Student: The target is a LytTR family DNA-binding domain-containing protein from Bacillales: MTVKTEDKTLFINPEDIDYIEGAEGKVNIHFNNESFKADYTLNELEEKLKVYGFYRCHRSYIINLQKVTEMITWSKNSYSIKIDGLENTFVPLSRNRVKEIQGYFNSHTVQFTEN

The starting nanobody, numbered sequentially, is: QVQLVESGGGSVQAGGSLRLSCAASGVTYFIPKMGWFRQAPGKQREFVAAITGNGRRTYYADSVKGRFTITRDNAKNTMYLQMDSLKPEDTAVYYCNAIILTESGTLNNYWGQGTQVTVSS

The two are predicted to dock like this:
Amino acid sequence: MTVKTEDKTLFINPEDIDYIEGAEGKVNIHFNNESFKADYTLNELEEKLKVYGFYRCHRSYIINLQKVTEMITWSKNSYSIKIDGLENTFVPLSRNRVKEIQGYFNSHTVQFTEN
Amino acid sequence: QVQLVESGGGSVQAGGSLRLSCAASGVTYFIPKMGWFRQAPGKQREFVAAITGNGRRTYYADSVKGRFTITRDNAKNTMYLQMDSLKPEDTAVYYCNAIILTESGTLNNYWGQGTQVTVSS
């Protein structure tokens, strides 16, 4: 897929995107352990990427469901998503999305043996 | 509008093989996860196998590991379960499951109608 930045147009494989974050009016695509500022809103990227299995897990974050590994519960109202290969990254998960994400994980976290 | 249709069930002798298919239709977005569950008479529905949308992660119940192989053809929105070295204990109705990211941005579960697998001694 094609992604516009301020100074160029990138061709990227959606499978290589880890997550997307919005902060301080900027949107960053996290890709191959690098970060690129994108000339899109989070809503625009959510729409462009939902056909590739990208999920708006938080008002400021979009995750690649193909790369998520676990959900971490810190407290009653504090949750994170872990992404394969990103040991030091904890992506926030909104409380109102927890049940949907639990459903996604329960089919392989309780009764499965991972490869 | 989303439909999951299983096929490939039937009767086979112990030690035989079967290949199940599950075709998904009415999906306009990606299917991030598909899987198989089964239910034998008098038992609860149990997990068998699952595969992620990109095919890179697979999961198996201990009872089928090494005998069953799950694969996926994303061009056809179709998932397969190759079942080898079948045992009478594998006799059940096999259900296709898909977790689908909806147009509104939610994750929903969908189920097929089931296909019967019967393994004779």

Tutor: Every structure and binding outcome here is computed, not measured.

Student: Round 1 makes Tyr29Ile/Lys33Glu/Leu101Arg/Gly105Arg in the starting nanobody, our reference. Tyr29 rests on target Lys50 and Val51, and Lys33 hydrogen-bonds to target Tyr104, Ser107 and His108. Leu101 meets target Lys50 and Gly53, while Gly105 makes a backbone hydrogen bond with target Arg97. Good or bad for binding?

Tutor: Predicted to be very bad, with no reliable pose, so the reference stays. Glutamate cannot donate lysine's hydrogen bonds, and the arginines may repel target Lys50 and Arg97. With simultaneous substitutions, such reasons are only inferences.

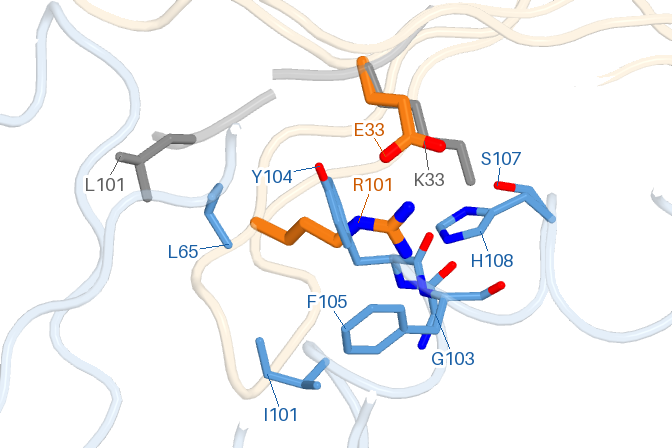
Leu101Arg and Lys33Glu overlaid on the reference pose near target Leu65, Tyr104 and His108, with old side chains gray, new ones orange and target residues blue. These views use one predicted model apiece and draw its polar contacts as dashes; the text goes by what most predictions agree on, which may be fewer bonds.

Student: In Tyr29Ile/Gly105Tyr/Leu107Ile, the newly involved Leu107, in CDR3, lies against target Tyr55, Leu65 and Glu100. How does this variant stack up?

Tutor: Far behind in the predictions, without a dependable placement. Isoleucine branches closer to the backbone and may fit that patch poorly, while tyrosine could crowd glycine's spot.

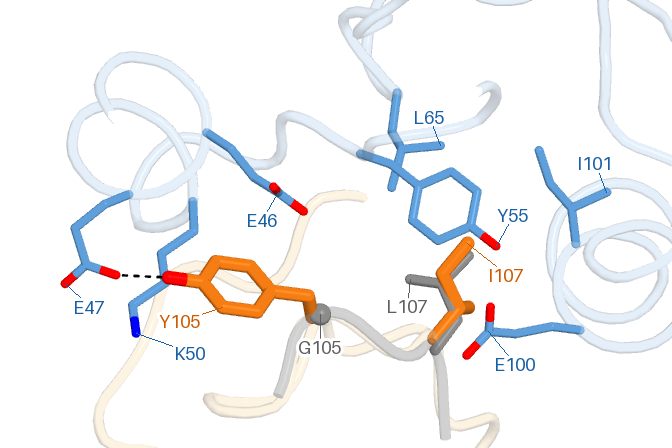
Leu107Ile and Gly105Tyr with target Lys50, Tyr55 and Leu65.

Student: Take Pro32Tyr/Lys33Asp/Arg57Tyr/Leu107Lys. Pro32 in CDR1 touches target Leu65 and Tyr104 and hydrogen-bonds through its backbone to target Gln66. Arg57 in CDR2 forms a salt bridge with target Asp84. Gain or loss?

Tutor: Seemingly a heavy loss, with no convincing complex modelled. Tyrosine may be too large at 32, and lysine brings charge to a largely hydrophobic patch.

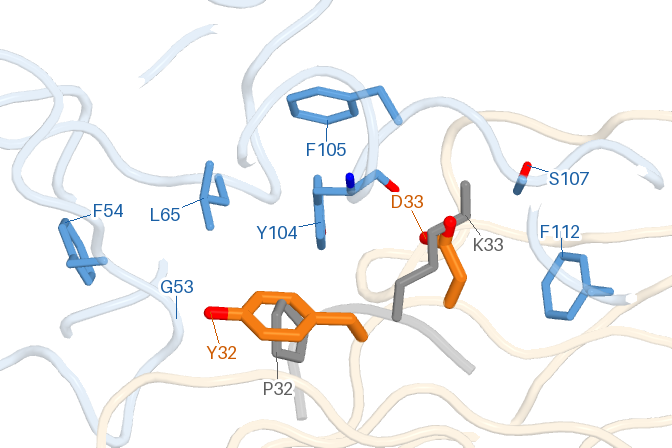
Lys33Asp and Pro32Tyr with target Leu65, Tyr104 and Ser107.

Student: Next is Gly53Gln/Asn54Asp/Leu101Phe/Gly105Tyr. The binder's Gly53 and Asn54, in CDR2, both make backbone hydrogen bonds with target Gln66. True or false: binding changes very little.

Tutor: False; predicted binding deteriorates sharply and the pose is uncertain. Three positions grow bulkier, which may hold the loops off the target.

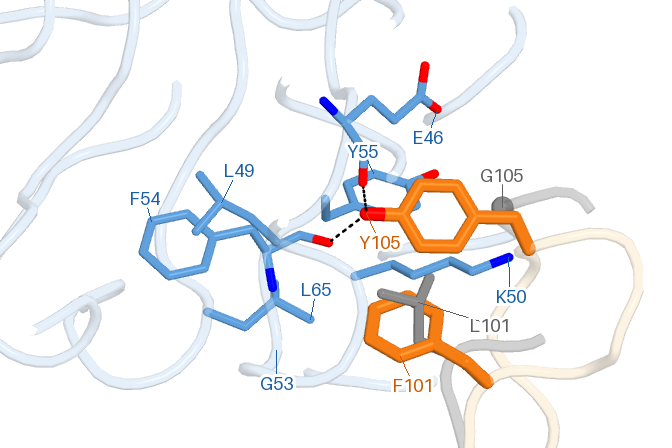
Gly105Tyr and Leu101Phe with target Lys50, Phe54 and Tyr55.

Student: What about Phe30Val/Thr52Ser/Gly53Asp/Tyr59Ile? Phe30 in CDR1 covers target Val51, Tyr52, Gly53 and Gln66. Thr52 grazes target Gln66 and Tyr104, and Tyr59 leans on target His108 and Phe112. Good or bad?

Tutor: Very bad, by prediction, with no trustworthy pose. Replacing two broad rings with smaller branched side chains probably sacrifices packing.

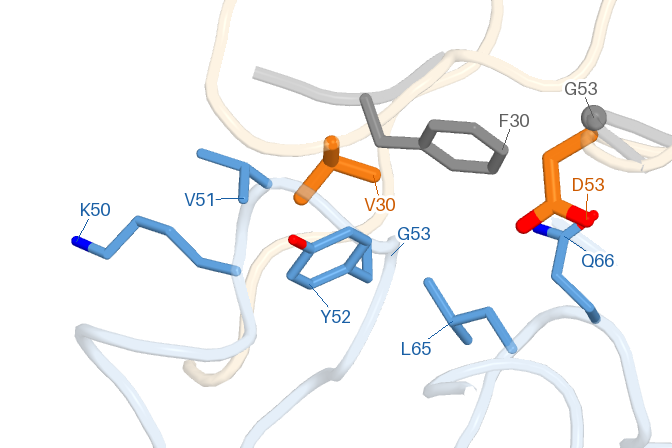
Phe30Val and Gly53Asp overlaid on the reference pose near target Val51, Tyr52 and Gln66.

Student: Tyr29Ser/Arg56Lys/Tyr59Thr/Gly105Pro includes Arg56, which pairs with target Glu15. How does it compare with the reference?

Tutor: It is computed to fall far behind, with no clear placement. Lysine keeps the charge, so I would sooner suspect the lost ring at 59, or proline restricting the CDR3 backbone.

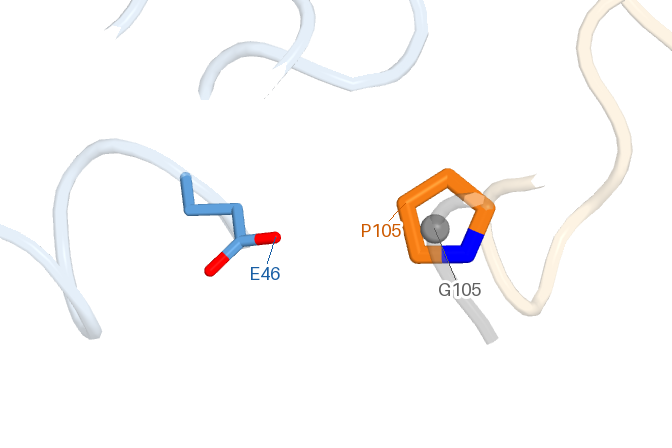
Gly105Pro with target Glu46.

Student: In Tyr29Glu/Tyr59Phe/Glu103Asn/Leu107Arg, the binder's Glu103 starts with a backbone hydrogen bond to target Lys50. Gain or loss?

Tutor: Seemingly a large loss; the model finds no firm pose. Arginine could pair with target Glu100, but probably suits neighbouring Tyr55 and Leu65 poorly.

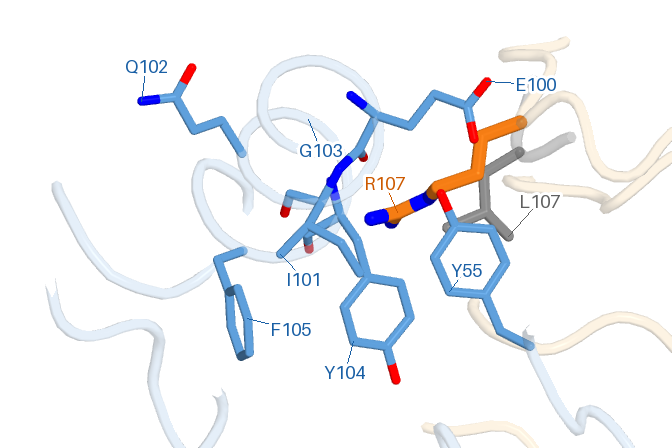
Leu107Arg overlaid on the reference pose near target Tyr55, Glu100 and Ile101.

Student: Phe30Pro/Asn54Gly/Leu107Val alters the binder's contacts with target Tyr52, Gln66 and Leu65, respectively. True or false: it makes little difference.

Tutor: False; expected binding drops steeply, with no settled pose. All three side chains shrink, plausibly leaving gaps under every loop.

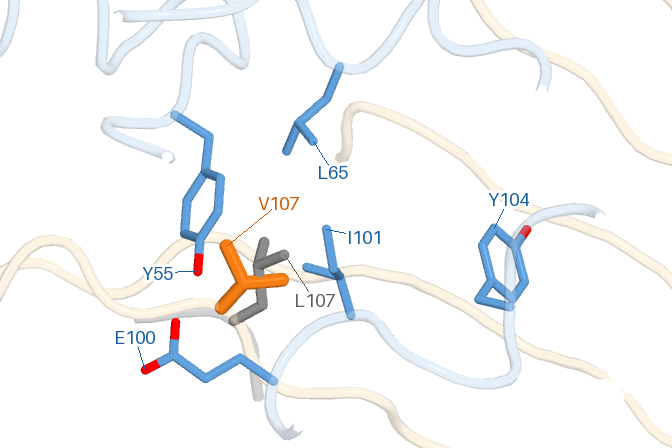
Leu107Val with target Tyr55, Leu65 and Glu100.

Student: Phe30His/Thr52Ser/Leu107Phe revisits the ring over target Tyr52, the light touch on target Gln66 and the leucine against target Tyr55. Good or bad?

Tutor: Predicted to be very bad, without a credible complex. Histidine is more polar than phenylalanine, and a rigid ring at 107 may not fit. Shape seems to matter alongside hydrophobicity.

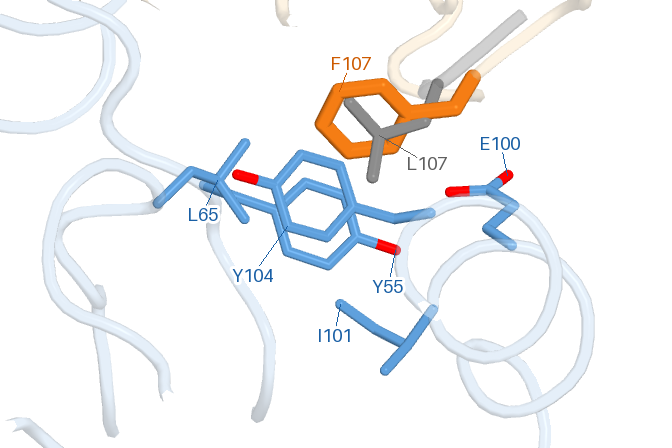
Leu107Phe overlaid on the reference pose near target Tyr55, Leu65 and Tyr104.

Student: Consider Phe30Arg/Thr58Val/Ile99Pro/Thr106Leu. Thr58 brushes target Thr113 and Asn115. In CDR3, Ile99 sits on target Tyr104 and Thr106 on target Glu100. Where does it stand?

Tutor: Far behind, with an unreliable predicted pose. Arginine replaces a hydrophobic ring with a charge, and proline may distort the base of CDR3.

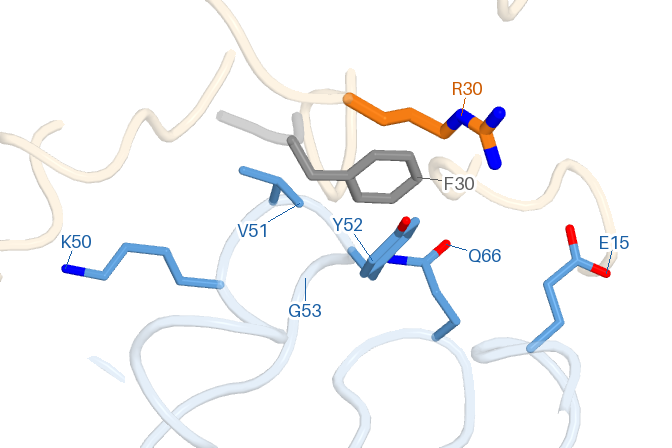
Phe30Arg overlaid on the reference pose near target Val51, Tyr52 and Gln66.

Student: Lys33Thr/Asn54Leu/Tyr59Trp/Thr102Tyr changes the partners of target Ser107, Gln66 and His108, plus Thr102, which only skims target Lys50. Gain or loss?

Tutor: Seemingly a severe loss, with no secure placement computed. Threonine is probably too short to reach lysine's hydrogen-bond partners, and leucine removes a polar group beside target Gln66.

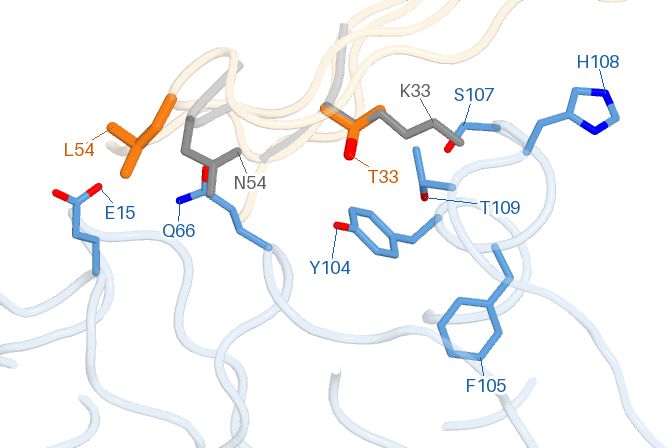
Lys33Thr and Asn54Leu with target Gln66, Tyr104 and Ser107.

Student: Thr52Met/Asn54Val/Tyr59Lys/Leu107Arg changes two neighbours of target Gln66, the ring on target His108 and the leucine on target Leu65. True or false: binding hardly moves.

Tutor: False; modelled binding worsens greatly and the pose is doubtful. Two packing residues become charged, and their new groups are probably costly to bury.

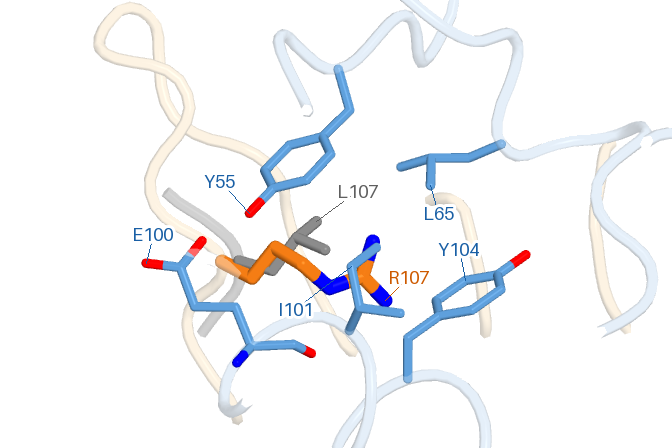
Leu107Arg overlaid on the reference pose near target Tyr55, Leu65 and Glu100.

Student: Pro32Ser/Gly53Leu/Ile99Arg/Leu107Ile replaces binder residues touching target Leu65, Gln66, Tyr104 and Tyr55, respectively. Good or bad?

Tutor: Very bad in the predictions, with no dependable pose. Target Tyr104 loses two nonpolar partners, and leucine at 53 may crowd target Gln66.

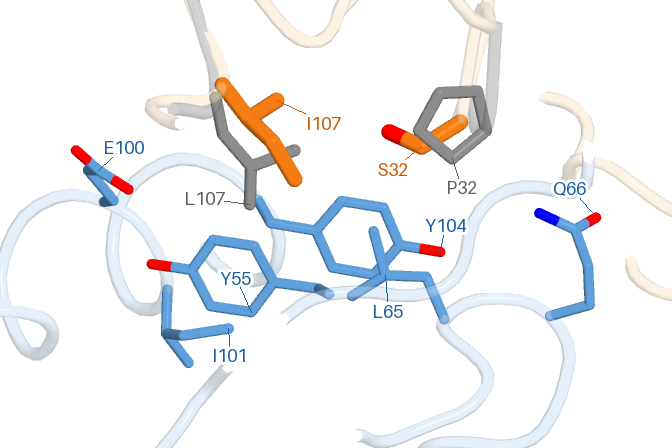
Leu107Ile and Pro32Ser overlaid on the reference pose near target Leu65, Gln66 and Tyr104.

Student: Phe30Trp/Arg56Lys/Ile99Thr/Gly105Leu alters contacts with target Tyr52, Glu15, Tyr104 and Arg97, in that order. How does it stack up?

Tutor: It is predicted far behind, lacking a convincing placement. Tryptophan and leucine may need too much room, while threonine makes the contact with target Tyr104 less hydrophobic.

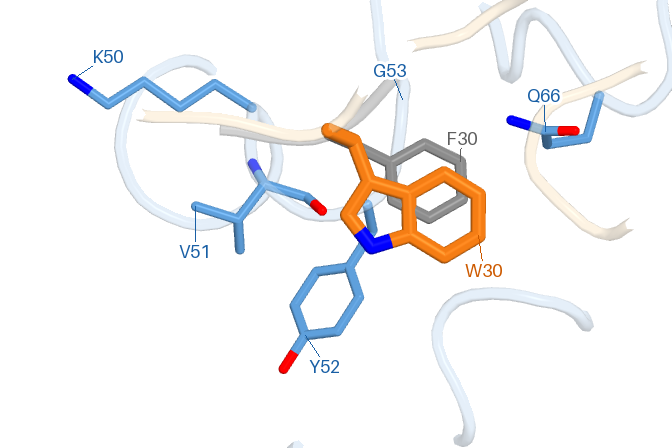
Phe30Trp with target Val51, Tyr52 and Gln66.

Student: Tyr29Asp/Pro32Ala/Arg57Leu/Thr106Ser replaces the ring on target Lys50 and Val51, the proline on target Leu65 and Tyr104, the salt bridge to target Asp84, and the threonine on target Glu100. Gain or loss?

Tutor: Seemingly a gain in predicted binding, so this becomes the reference. Asp29 has no lasting contact and Ser106 only grazes target Glu100. Ala32 keeps proline's packing but not its hydrogen bond, and Leu57 lies against target Lys67 and Asp84.

The pose shifts. Binder Tyr59 gains a hydrogen bond to the target's Val68 backbone, and Leu107 reaches target Ile101. Tyr59 leaves target His108, and Lys33 loses its bonds to target Ser107 and His108. Smaller side chains may let the nanobody settle differently, with leucine against lysine's nonpolar stem, but no single substitution can take the credit.

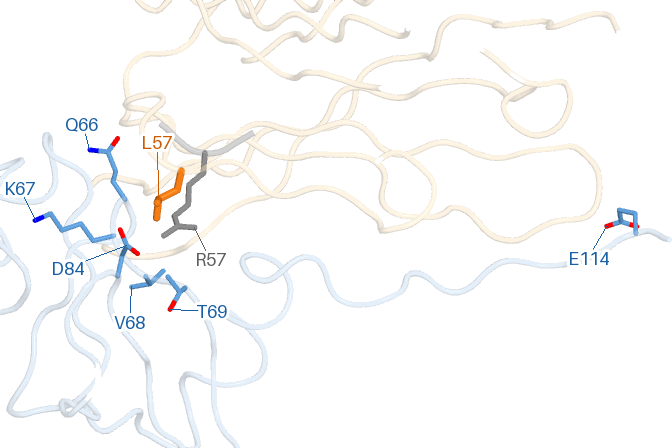
Arg57Leu with target Lys67, Val68 and Asp84.

Student: On that reference comes Phe30Arg/Leu101Asp/Ser104Tyr/Gly105Tyr. Phe30 now covers target Tyr52, Gly53 and Gln66, and Leu101 covers target Lys50, Gly53 and Phe54. Ser104 and Gly105 skim target Lys50, with Gly105 also near target Tyr55, Arg97 and Glu100. True or false: little changes.

Tutor: False; predicted binding falls a long way, with no reliable pose, and the reference stays. Charges replace both hydrophobic contacts around target Gly53, which probably undoes the packing there.

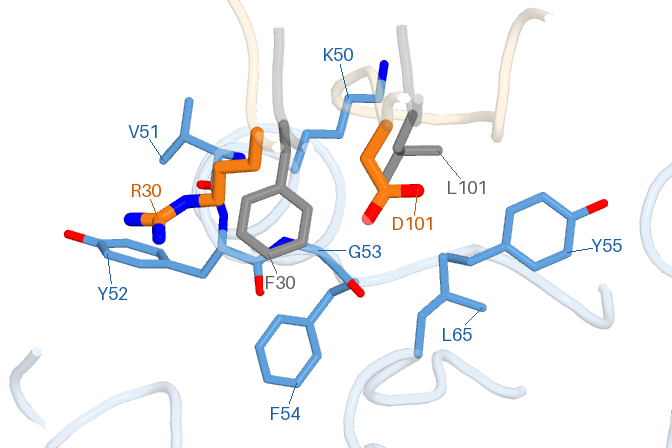
Leu101Asp and Phe30Arg overlaid on the reference pose near target Tyr52, Gly53 and Phe54.

Student: Now Gly53Ser/Ile99Val/Asn108Arg. The binder's Gly53 only brushes target Gln66, Ile99 rests on target Tyr104, and Asn108 has no regular partner. Good or bad?

Tutor: Good, by prediction, and it becomes the reference. Ser53 hydrogen-bonds to target Gln66, Val99 stays on target Tyr104, and Arg108 still has no persistent contact. Binder Leu101 gains target Leu65, while Leu107 loses target Ile101. Serine may be small enough to fit where glutamine, aspartate and leucine did not seem to, though its effect is not isolated.

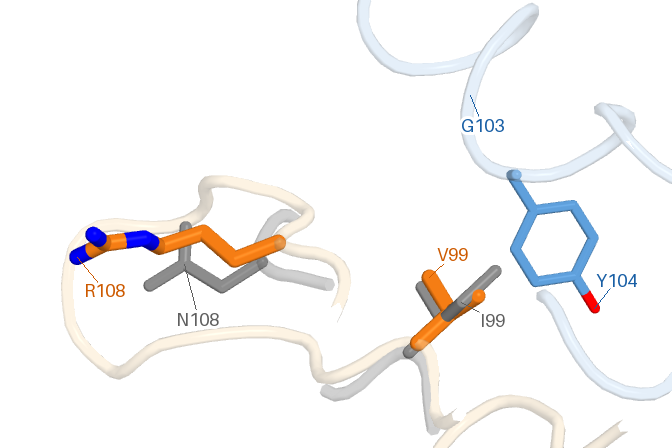
Ile99Val and Asn108Arg with target Gly103 and Tyr104.

Student: Which design is best overall?

Tutor: That one, combining Tyr29Asp/Pro32Ala/Arg57Leu/Thr106Ser with Gly53Ser/Ile99Val/Asn108Arg. It is predicted to bind far better than the start, with moderate confidence in its interface.

Its sequence is: QVQLVESGGGSVQAGGSLRLSCAASGVTDFIAKMGWFRQAPGKQREFVAAITSNGRLTYYADSVKGRFTITRDNAKNTMYLQMDSLKPEDTAVYYCNAVILTESGSLRNYWGQGTQVTVSS

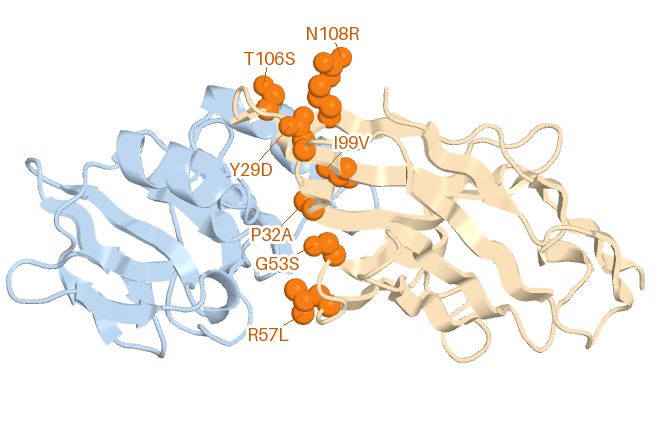
The whole final complex, with the target pale blue, the binder pale orange and side chains differing from the start as orange spheres.

Student: What does this target want from a binder?

Tutor: The predictions favor well-fitted hydrophobic contacts: Phe30 over the target's Tyr52 loop, Leu101 against its Lys50, Gly53 and Leu65, Leu107 on its Tyr55 and Glu100, and compact Ala32 and Val99 around its Tyr104. Leu57 can stand in for the salt bridge to target Asp84, and framework Phe37 and Phe47 add packing at target Ser107.

Hydrogen bonds complete the final model. Binder Lys33 engages target Tyr104 and Ser107, Ser53 and Asn54 hold target Gln66, Tyr59 reaches target Val68, and Ser106 bonds to target Glu100. The backbones of Glu103 and Gly105 meet target Lys50 and Arg97.

The predictions favor avoiding charge or altered shape at binder positions 30, 101 and 107, bulk at 32, 53 and 105, and replacement of Lys33, Asn54 or Tyr59. Because substitutions always come in groups, these are patterns rather than proven rules for each position.